This site on an exosome protein from Thermogladius asks a binder to handle two kinds of chemistry at once. Aromatic and aliphatic side chains need covering, while acidic and basic groups lie close together, so a charge that suits one neighbour may repel the next.

Target sequence: MERGRKEEVKLGVKEVEVSTHCHATEDCSRVLVALHNVIPAELRDRVRVEEEDLEGFYGNRIKVMKIRVGEKGVLENILRNLGKTDRSLLNASLDLRFDGRTGRFFIRLDKQSLFQGKFVLNDADDVVKVVVHFKGLKNVNELRSLLDSIPGE

Starting design, a 93-residue helical minibinder: SKEDRKRANELLQQLVDEGGFSKKAVEIVDYFYLSGELPVKVIKKVVKLLLKIKKAFRKGNEKKVEKYTKKLAKVMRRNGASPIDVKEILEND

Modelled complex:
């Protein structure tokens, strides 16, 4: 019989992956600013942007940009900066954004807003995508409790 | 991998050839593979469901369209997509 301390006391963030893509028609320096703005200022000099130049099915050039961070501060930064309406929408749709099998939580943020330093949810395909991988979090109720414990703006 | 990319391209070609899906719809699915969010095994399931949706739509079978669309949304949600992604794929056709 095992009683997981993480389930009763504190749940940890194993990794946060922040990713986006830069289309051939976009200014990749602006897209990179948007990507970095997800990261709290105190962490920005300690992260590395992984870039891959890829070719899409139609021959289109795409640069994929990713940051991987083993810090819960990224999630906290997002939650503190989301507006009240978006925070409510996120909380109301957790079952659509959380995969309990893998412990992964998905947030999508508007690229243009992020370039301007604003955190706005955007459930389109051309966004900055955030994947939070939790250690030991198995269900939506635990996730909701965790998110409720992090103050809003 | 190069083998996975070849298999993904074959599946995307089926969306074009068999499904008549628009360039935008195919690019959305392609991006999910390229970004590393959907492995080729999941892309195969997504493509199969999209083809079933298109076939049901052509026959006017609204109940099957709804059924397969719900299954597709579930598969994509498990892998980091939202209902909006499904909507964008289908609305471009």
């Amino acid at each position: 019989m095992e009683r997981g301390r993480k389930e009763e006391v504190k749940l940890g963030v194993k990794e946060v992956e922040v990713s986006t893509h830069c289309h051939a028609t976009e200014d990749c320096s602006r897209v990179l600013v948007a990507l970095h703005n997800v990261i709290p200022a105190e962490l920005r000099d300690r992260v590395r942007v992984e870039e891959e130049d890829l070719e899409g099915f139609y021959g289109n050039r795409i640069k994929v940009m990713k940051i991987r961070v083993g810090e819960k501060g990224v999630l906290e930064n997002i939650l503190r900066n989301l507006g009240k309406t978006d925070r409510s929408l996120l909380n109301a749709s957790l079952d659509l954004r959380f995969d309990g099998r893998t412990g992964r939580f998905f947030i999508r943020l508007d690229k243009q807003s992020l370039f301007q330093g604003k955190f706005v949810l955007n459930d389109a395909d051309d966004v900055v995508k955030v994947v939070v991988h939790f250690k030991g979090l198995k269900n939506v109720n635990e996730l909701r409790s965790l998110l409720d414990s992090i103050p809003g703006e | 991998s190069k083998e996975d990319r070849k298999r993904a391209n074959e599946l995307l070609q089926q969306l074009v050839d068999e499904g008549g899906f628009s360039k935008k719809a195919v690019e959305i699915v392609d991006y999910f593979y390229l970004s590393g969010e959907l492995p080729v095994k999941v892309i195969k399931k997504v493509v199969k469901l999209l083809l079933k949706i298109k076939k049901a739509f052509r026959k006017g079978n609204e109940k099957k369209v709804e059924k397969y669309t719900k299954k597709l949304a579930k598969v994509m949600r498990r892998n980091g997509a939202s209902p909006i992604d499904v909507k964008e794929i289908l609305e471009n056709d």

All structures and binding outcomes here come from computer models, and none has been measured.

## Variant 1: E88H

Binder E88, in helix 5, sits near the like charge of target D125. With E88H, predicted affinity holds. The histidine hydrogen-bonds to the target's D123 backbone and rests against A124, but this brings no clear gain, and the starting sequence remains the working design.

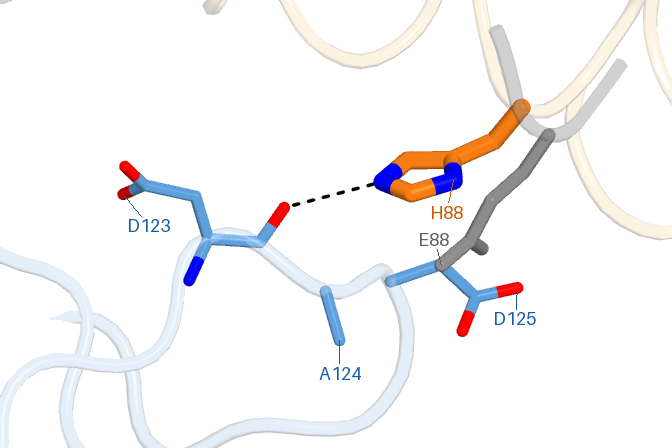
E88H beside target D123, A124 and D125, with the old side chain gray, the new one orange and target residues blue. Only one of the repeated predictions is pictured each time, with dashes for its possible hydrogen bonds; a bond that most other predictions lack is treated as absent in the text.

## Variant 2: D30K

In helix 2, binder D30 lies against target F57 and hydrogen-bonds to its backbone. The D30K binder is predicted to be a far weaker hit than the working design. It cannot be placed reliably on the target. Lysine probably cannot replace a short carboxylate as a hydrogen-bond acceptor, and D30 stays.

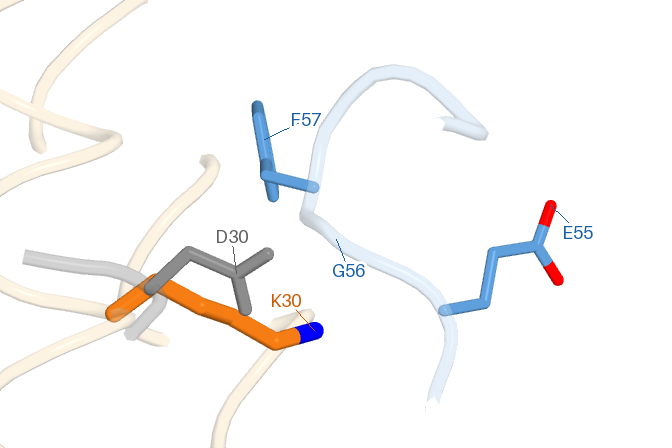
D30K with target E55, G56 and F57.

## Variant 3: L12E and K23W

Binder L12, in helix 1, touches target F57, and binder K23, in helix 2, touches target Y58. L12E with K23W is instructive because it severely impairs predicted binding. No dependable pose emerges. A charge against the phenyl ring or a bulky indole beside the tyrosine could be responsible, and neither is kept.

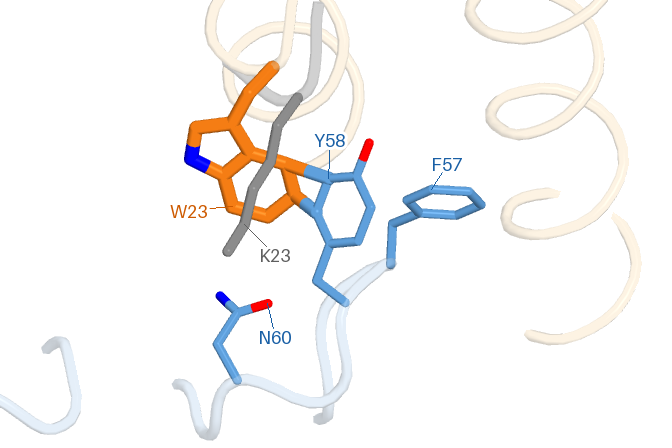
K23W near target F57, Y58 and N60.

## Variant 4: F57K and S82D

The binder's own F57, in helix 3, has no lasting target contact, while its loop residue S82 hydrogen-bonds to the target's D123 backbone. The complex bearing F57K and S82D is predicted to be tighter than with the working design.

K57 also lacks a steady partner, but D82 meets target F106 and forms a salt bridge with R108. Binder D85 also gains a salt bridge to target K129. Charge pairing is a plausible explanation, although neither change is tested alone. Both enter the working design.

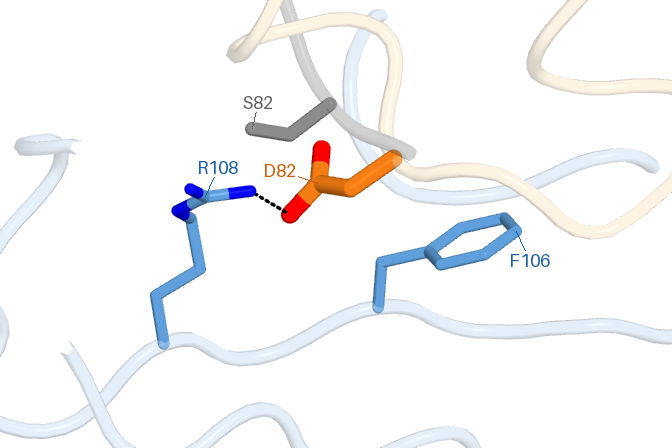
S82D with target F106 and R108, the old binder overlaid on the new pose.

## Variant 5: V26F

Binder V26, in helix 2, nestles against target F57 and Y58. As a result of V26F, predicted affinity drops sharply. The phenylalanine reaches both rings, but binder K23 and E27 lose Y58, and binder Y31 loses its hydrogen bond to target H21. The larger side chain seems to displace its neighbours, so valine stays.

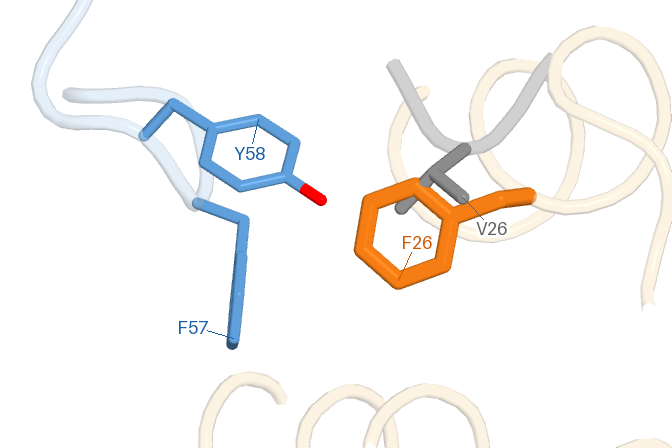
V26F against target F57 and Y58.

## Variant 6: L34R

Further along helix 2, binder L34 covers target L54. The L34R binder is a weaker predicted hit than the working design. Arginine turns to the target's G56 and E55, hydrogen-bonding to the latter's backbone, while binder R5, S35 and E37 lose polar links. The new bond apparently cannot repay these losses and the missing leucine pairing. L34 is retained.

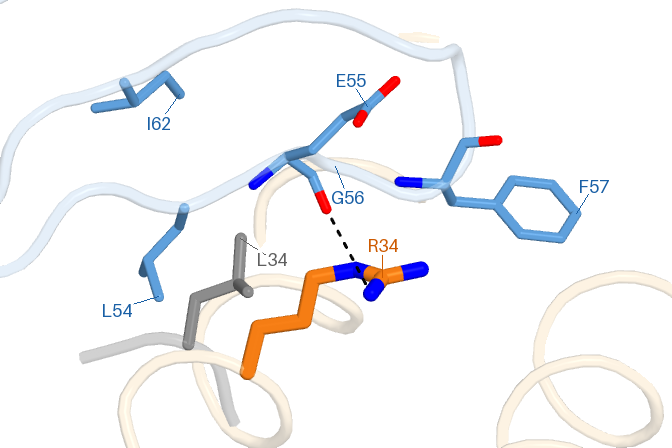
L34R among target L54, E55, G56, F57 and I62.

## Variant 7: R78S and D82H

Binder R78, in helix 4, pairs with target D99, sits near positive R101 and bonds to R104 through backbone. Binder D82 contacts target F106 and R108. R78S with D82H deserves attention because it greatly weakens modelled binding. Serine only grazes D99, and histidine shifts to target L96 and D123. Losing the salt bridges at both positions may explain the drop, and the pair is discarded.

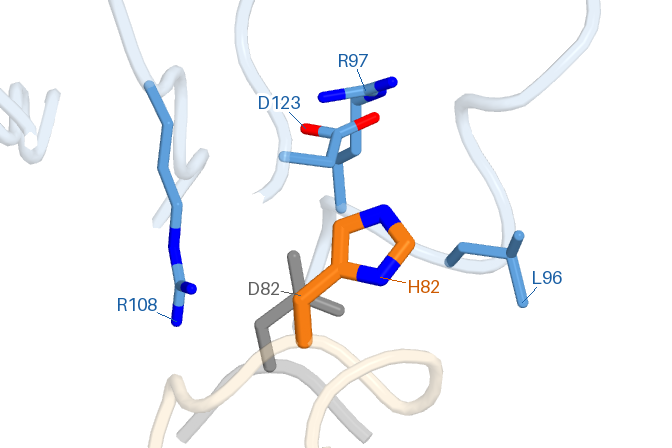
D82H with target L96, R97, R108 and D123, the old binder overlaid on the new pose.

## Variant 8: R77K

Binder R77, in helix 4, lies against target F98 and forms a salt bridge with D99. The complex bearing R77K is expected to be tighter than with the working design. Lysine gives up the salt bridge but hydrogen-bonds to the target's D95 and F98 backbone and reaches F106. Its compact ammonium group may fit among these carbonyls better than a broad guanidinium does. R77K is carried forward.

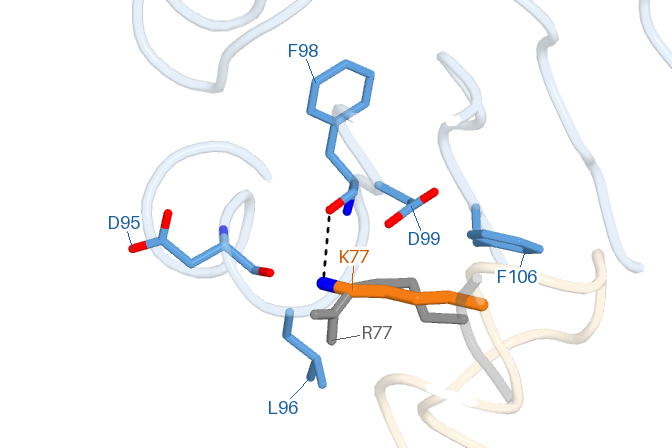
R77K among target D95, L96, F98, D99 and F106.

## Variant 9: E88N

Binder E88 now touches target A124 and is still near D125. As a result of E88N, predicted affinity increases. Asparagine hydrogen-bonds to the target's D123 backbone and contacts A124 and D125, with binder I28 also reaching D125.

Histidine removed the charge and bonded to the same backbone without benefit, so the amide's smaller size, or the changes adopted since, may matter too. E88N joins the working design.

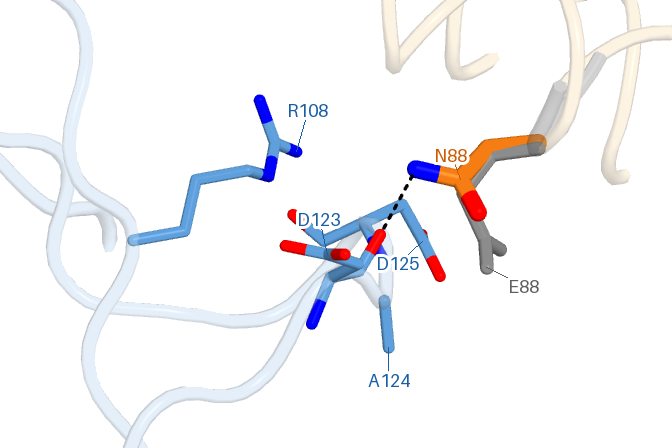
E88N with target R108, D123, A124 and D125.

## Variant 10: R78E and A81G

Binder R78 lies against the like-charged target R101, and binder loop residue A81 just brushes target F106. With R78E and A81G, the binder is predicted to be a comparable hit to the working design. E78 still touches R101 without forming a salt bridge, G81 remains marginal, and binder P83 loses target F106. Either both changes matter little or they cancel, and neither is adopted.

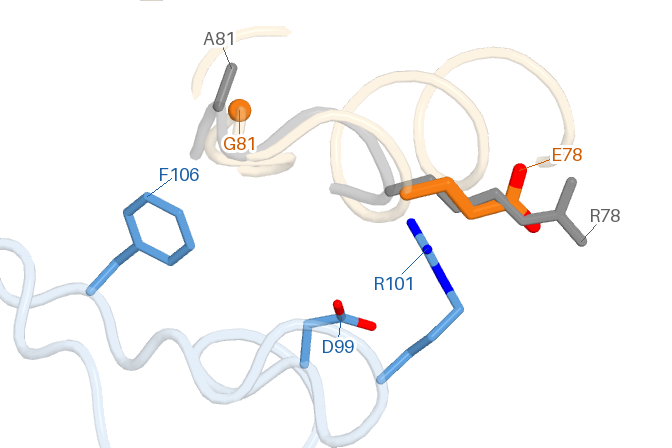
R78E and A81G near target D99, R101 and F106.

## Variant 11: Y31S

Binder Y31, in helix 2, hydrogen-bonds to target H21 and also covers V64. Y31S is worth a look because it leaves predicted binding about where it was. Serine hardly reaches H21, so the tyrosine's contacts seem to contribute less than their appearance suggests. With nothing gained, Y31 stays.

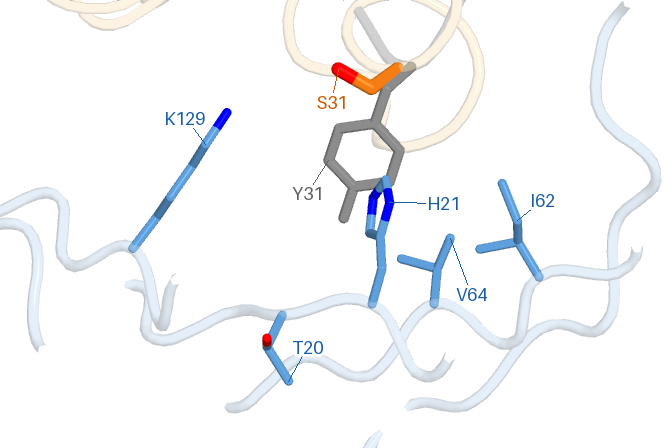
Y31S with target T20, H21, I62, V64 and K129.

## Variant 12: D82A and N88V

Binder D82 pairs with target R108, and binder N88 bonds to the target's D123 backbone. The complex bearing D82A and N88V is predicted to be much looser than with the working design. Alanine still touches target F106, and valine meets R108, D123 and A124, but both polar links vanish, as do binder K77's backbone hydrogen bonds. Nonpolar contact appears a poor substitute here, though the two effects cannot be separated. Both changes are dropped.

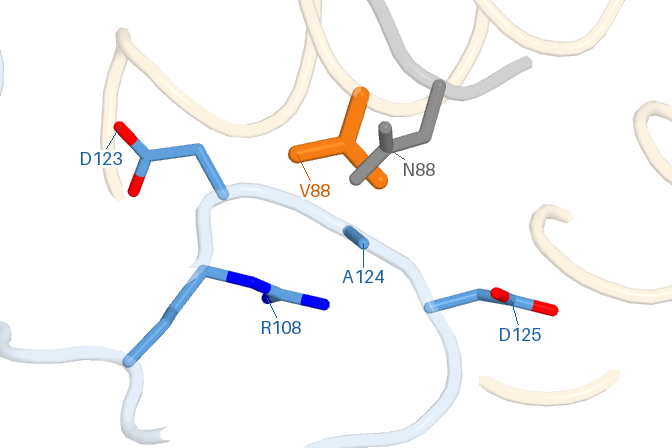
N88V with target R108, D123, A124 and D125.

## Variant 13: V26I

Binder V26 sits against target F57 and Y58. With V26I, computed affinity holds. Isoleucine keeps both contacts, suggesting room for an extra carbon, though not for phenylalanine's ring. The working design keeps valine.

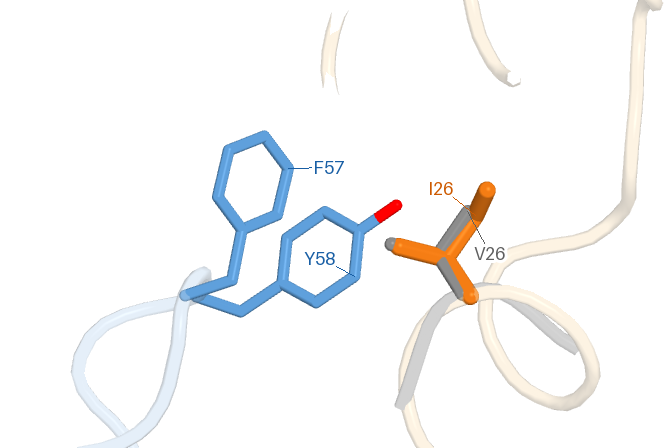
V26I against target F57 and Y58.

## Variant 14: K23E

Binder K23 rests on target Y58. The K23E binder is expected to be a comparable hit to the working design. Glutamate rests there too, so the contact probably depends on the side chain's carbon stem more than its charge. K23 remains.

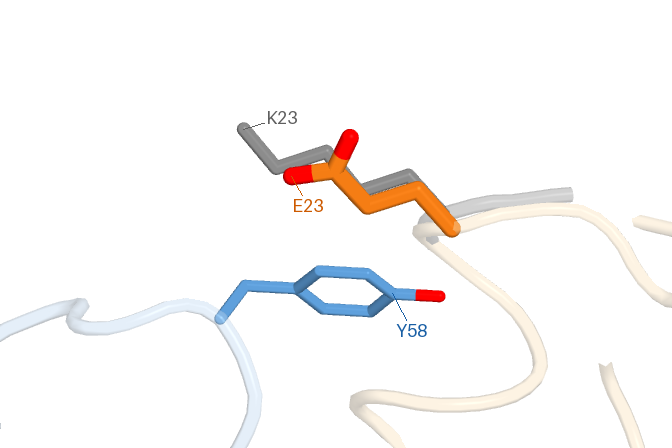
K23E beside target Y58.

## Variant 15: G80I and A81G

In the loop before helix 5, binder G80 skims target R104 and F106, and binder A81 skims F106. G80I with A81G merits a note because it impairs predicted binding. Isoleucine now contacts R104, while G81 stays peripheral, so the contacts do not explain the loss. The loop may need a backbone shape that favors glycine at 80, but that change is not isolated. Neither is kept.

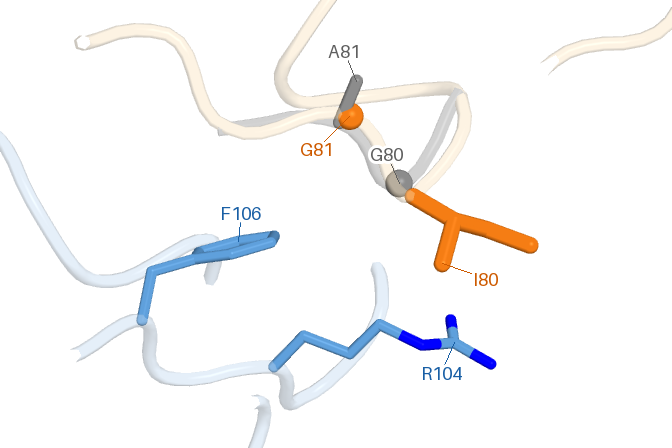
G80I and A81G near target R104 and F106.

## Variant 16: Q13I and P83N

Binder Q13, in helix 1, touches target F57, and binder P83, opening helix 5, touches target L96 and F106. The complex bearing Q13I and P83N is modelled as looser than with the working design. Isoleucine keeps F57, while asparagine loses F106 and gains a backbone-to-backbone bond with L96. Binder S35, E37 and K77 lose polar links, hinting at a shifted fit that either change could cause. The pair is set aside.

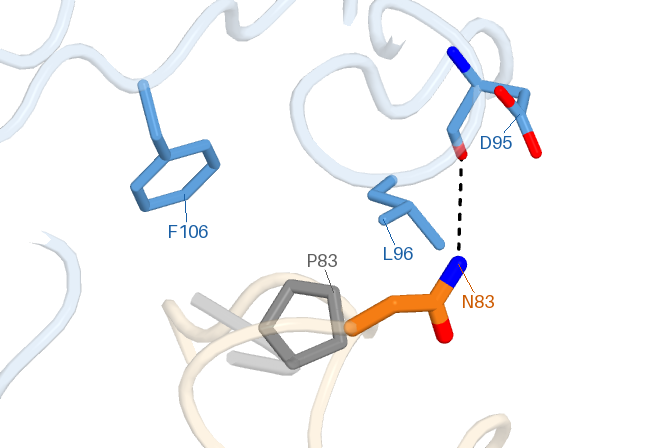
P83N with target D95, L96 and F106.

## Variant 17: K23A and D82E

Binder K23 contacts target Y58, while binder D82 contacts target F106 and pairs with R108. As a result of K23A and D82E, predicted affinity decreases. Both new residues keep those partners, but binder S35 and K77 lose hydrogen bonds to target K66 and F98, respectively. The longer acid may nudge the binder, or alanine may cover Y58 less well. Neither change is carried forward.

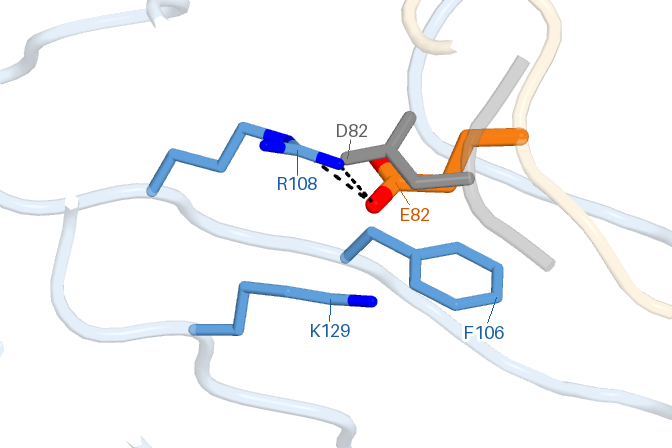
D82E with target F106, R108 and K129.

## The resulting design

The best design overall is variant 9, which carries F57K, R77K, S82D and E88N. It is predicted to bind far better than the start, with a confidently modelled interface.

Final sequence: SKEDRKRANELLQQLVDEGGFSKKAVEIVDYFYLSGELPVKVIKKVVKLLLKIKKAKRKGNEKKVEKYTKKLAKVMKRNGADPIDVKNILEND

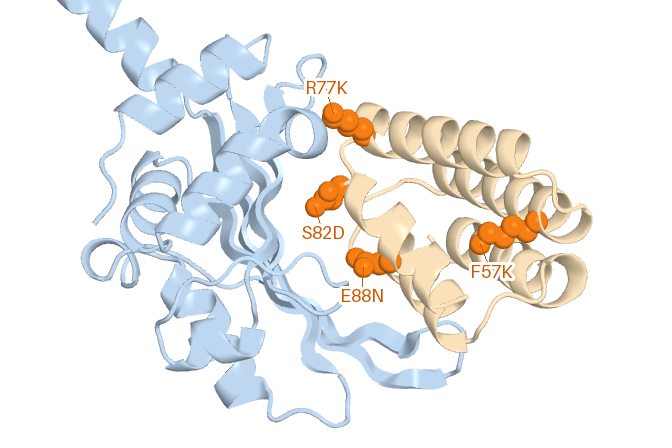
The whole final complex, with the target pale blue, the binder pale orange and side chains that differ from the start as orange spheres.

## What this target wants

Around target F57 and Y58, the predictions favor a close, mostly nonpolar fit: valine or isoleucine at binder position 26, an aspartate at 30 to bond with the backbone, and leucine at 34 against target L54. Leucine at 12 is the cautious choice, since it was only changed as part of a pair.

Across the rest of the site, they favor precisely placed polar groups: lysine at binder 77 for the target's D95 and F98 backbone, aspartate at 82 for R108, and asparagine at 88 for the D123 backbone. The case for D82 rests on paired changes, as does the case for keeping binder G80 and P83.

There appears to be latitude for serine at binder 31 and for either charge at 23. The predictions argue against an aromatic ring at 26, a long basic side chain at 30 or 34, and replacing the polar residues at 82 and 88 together with nonpolar ones.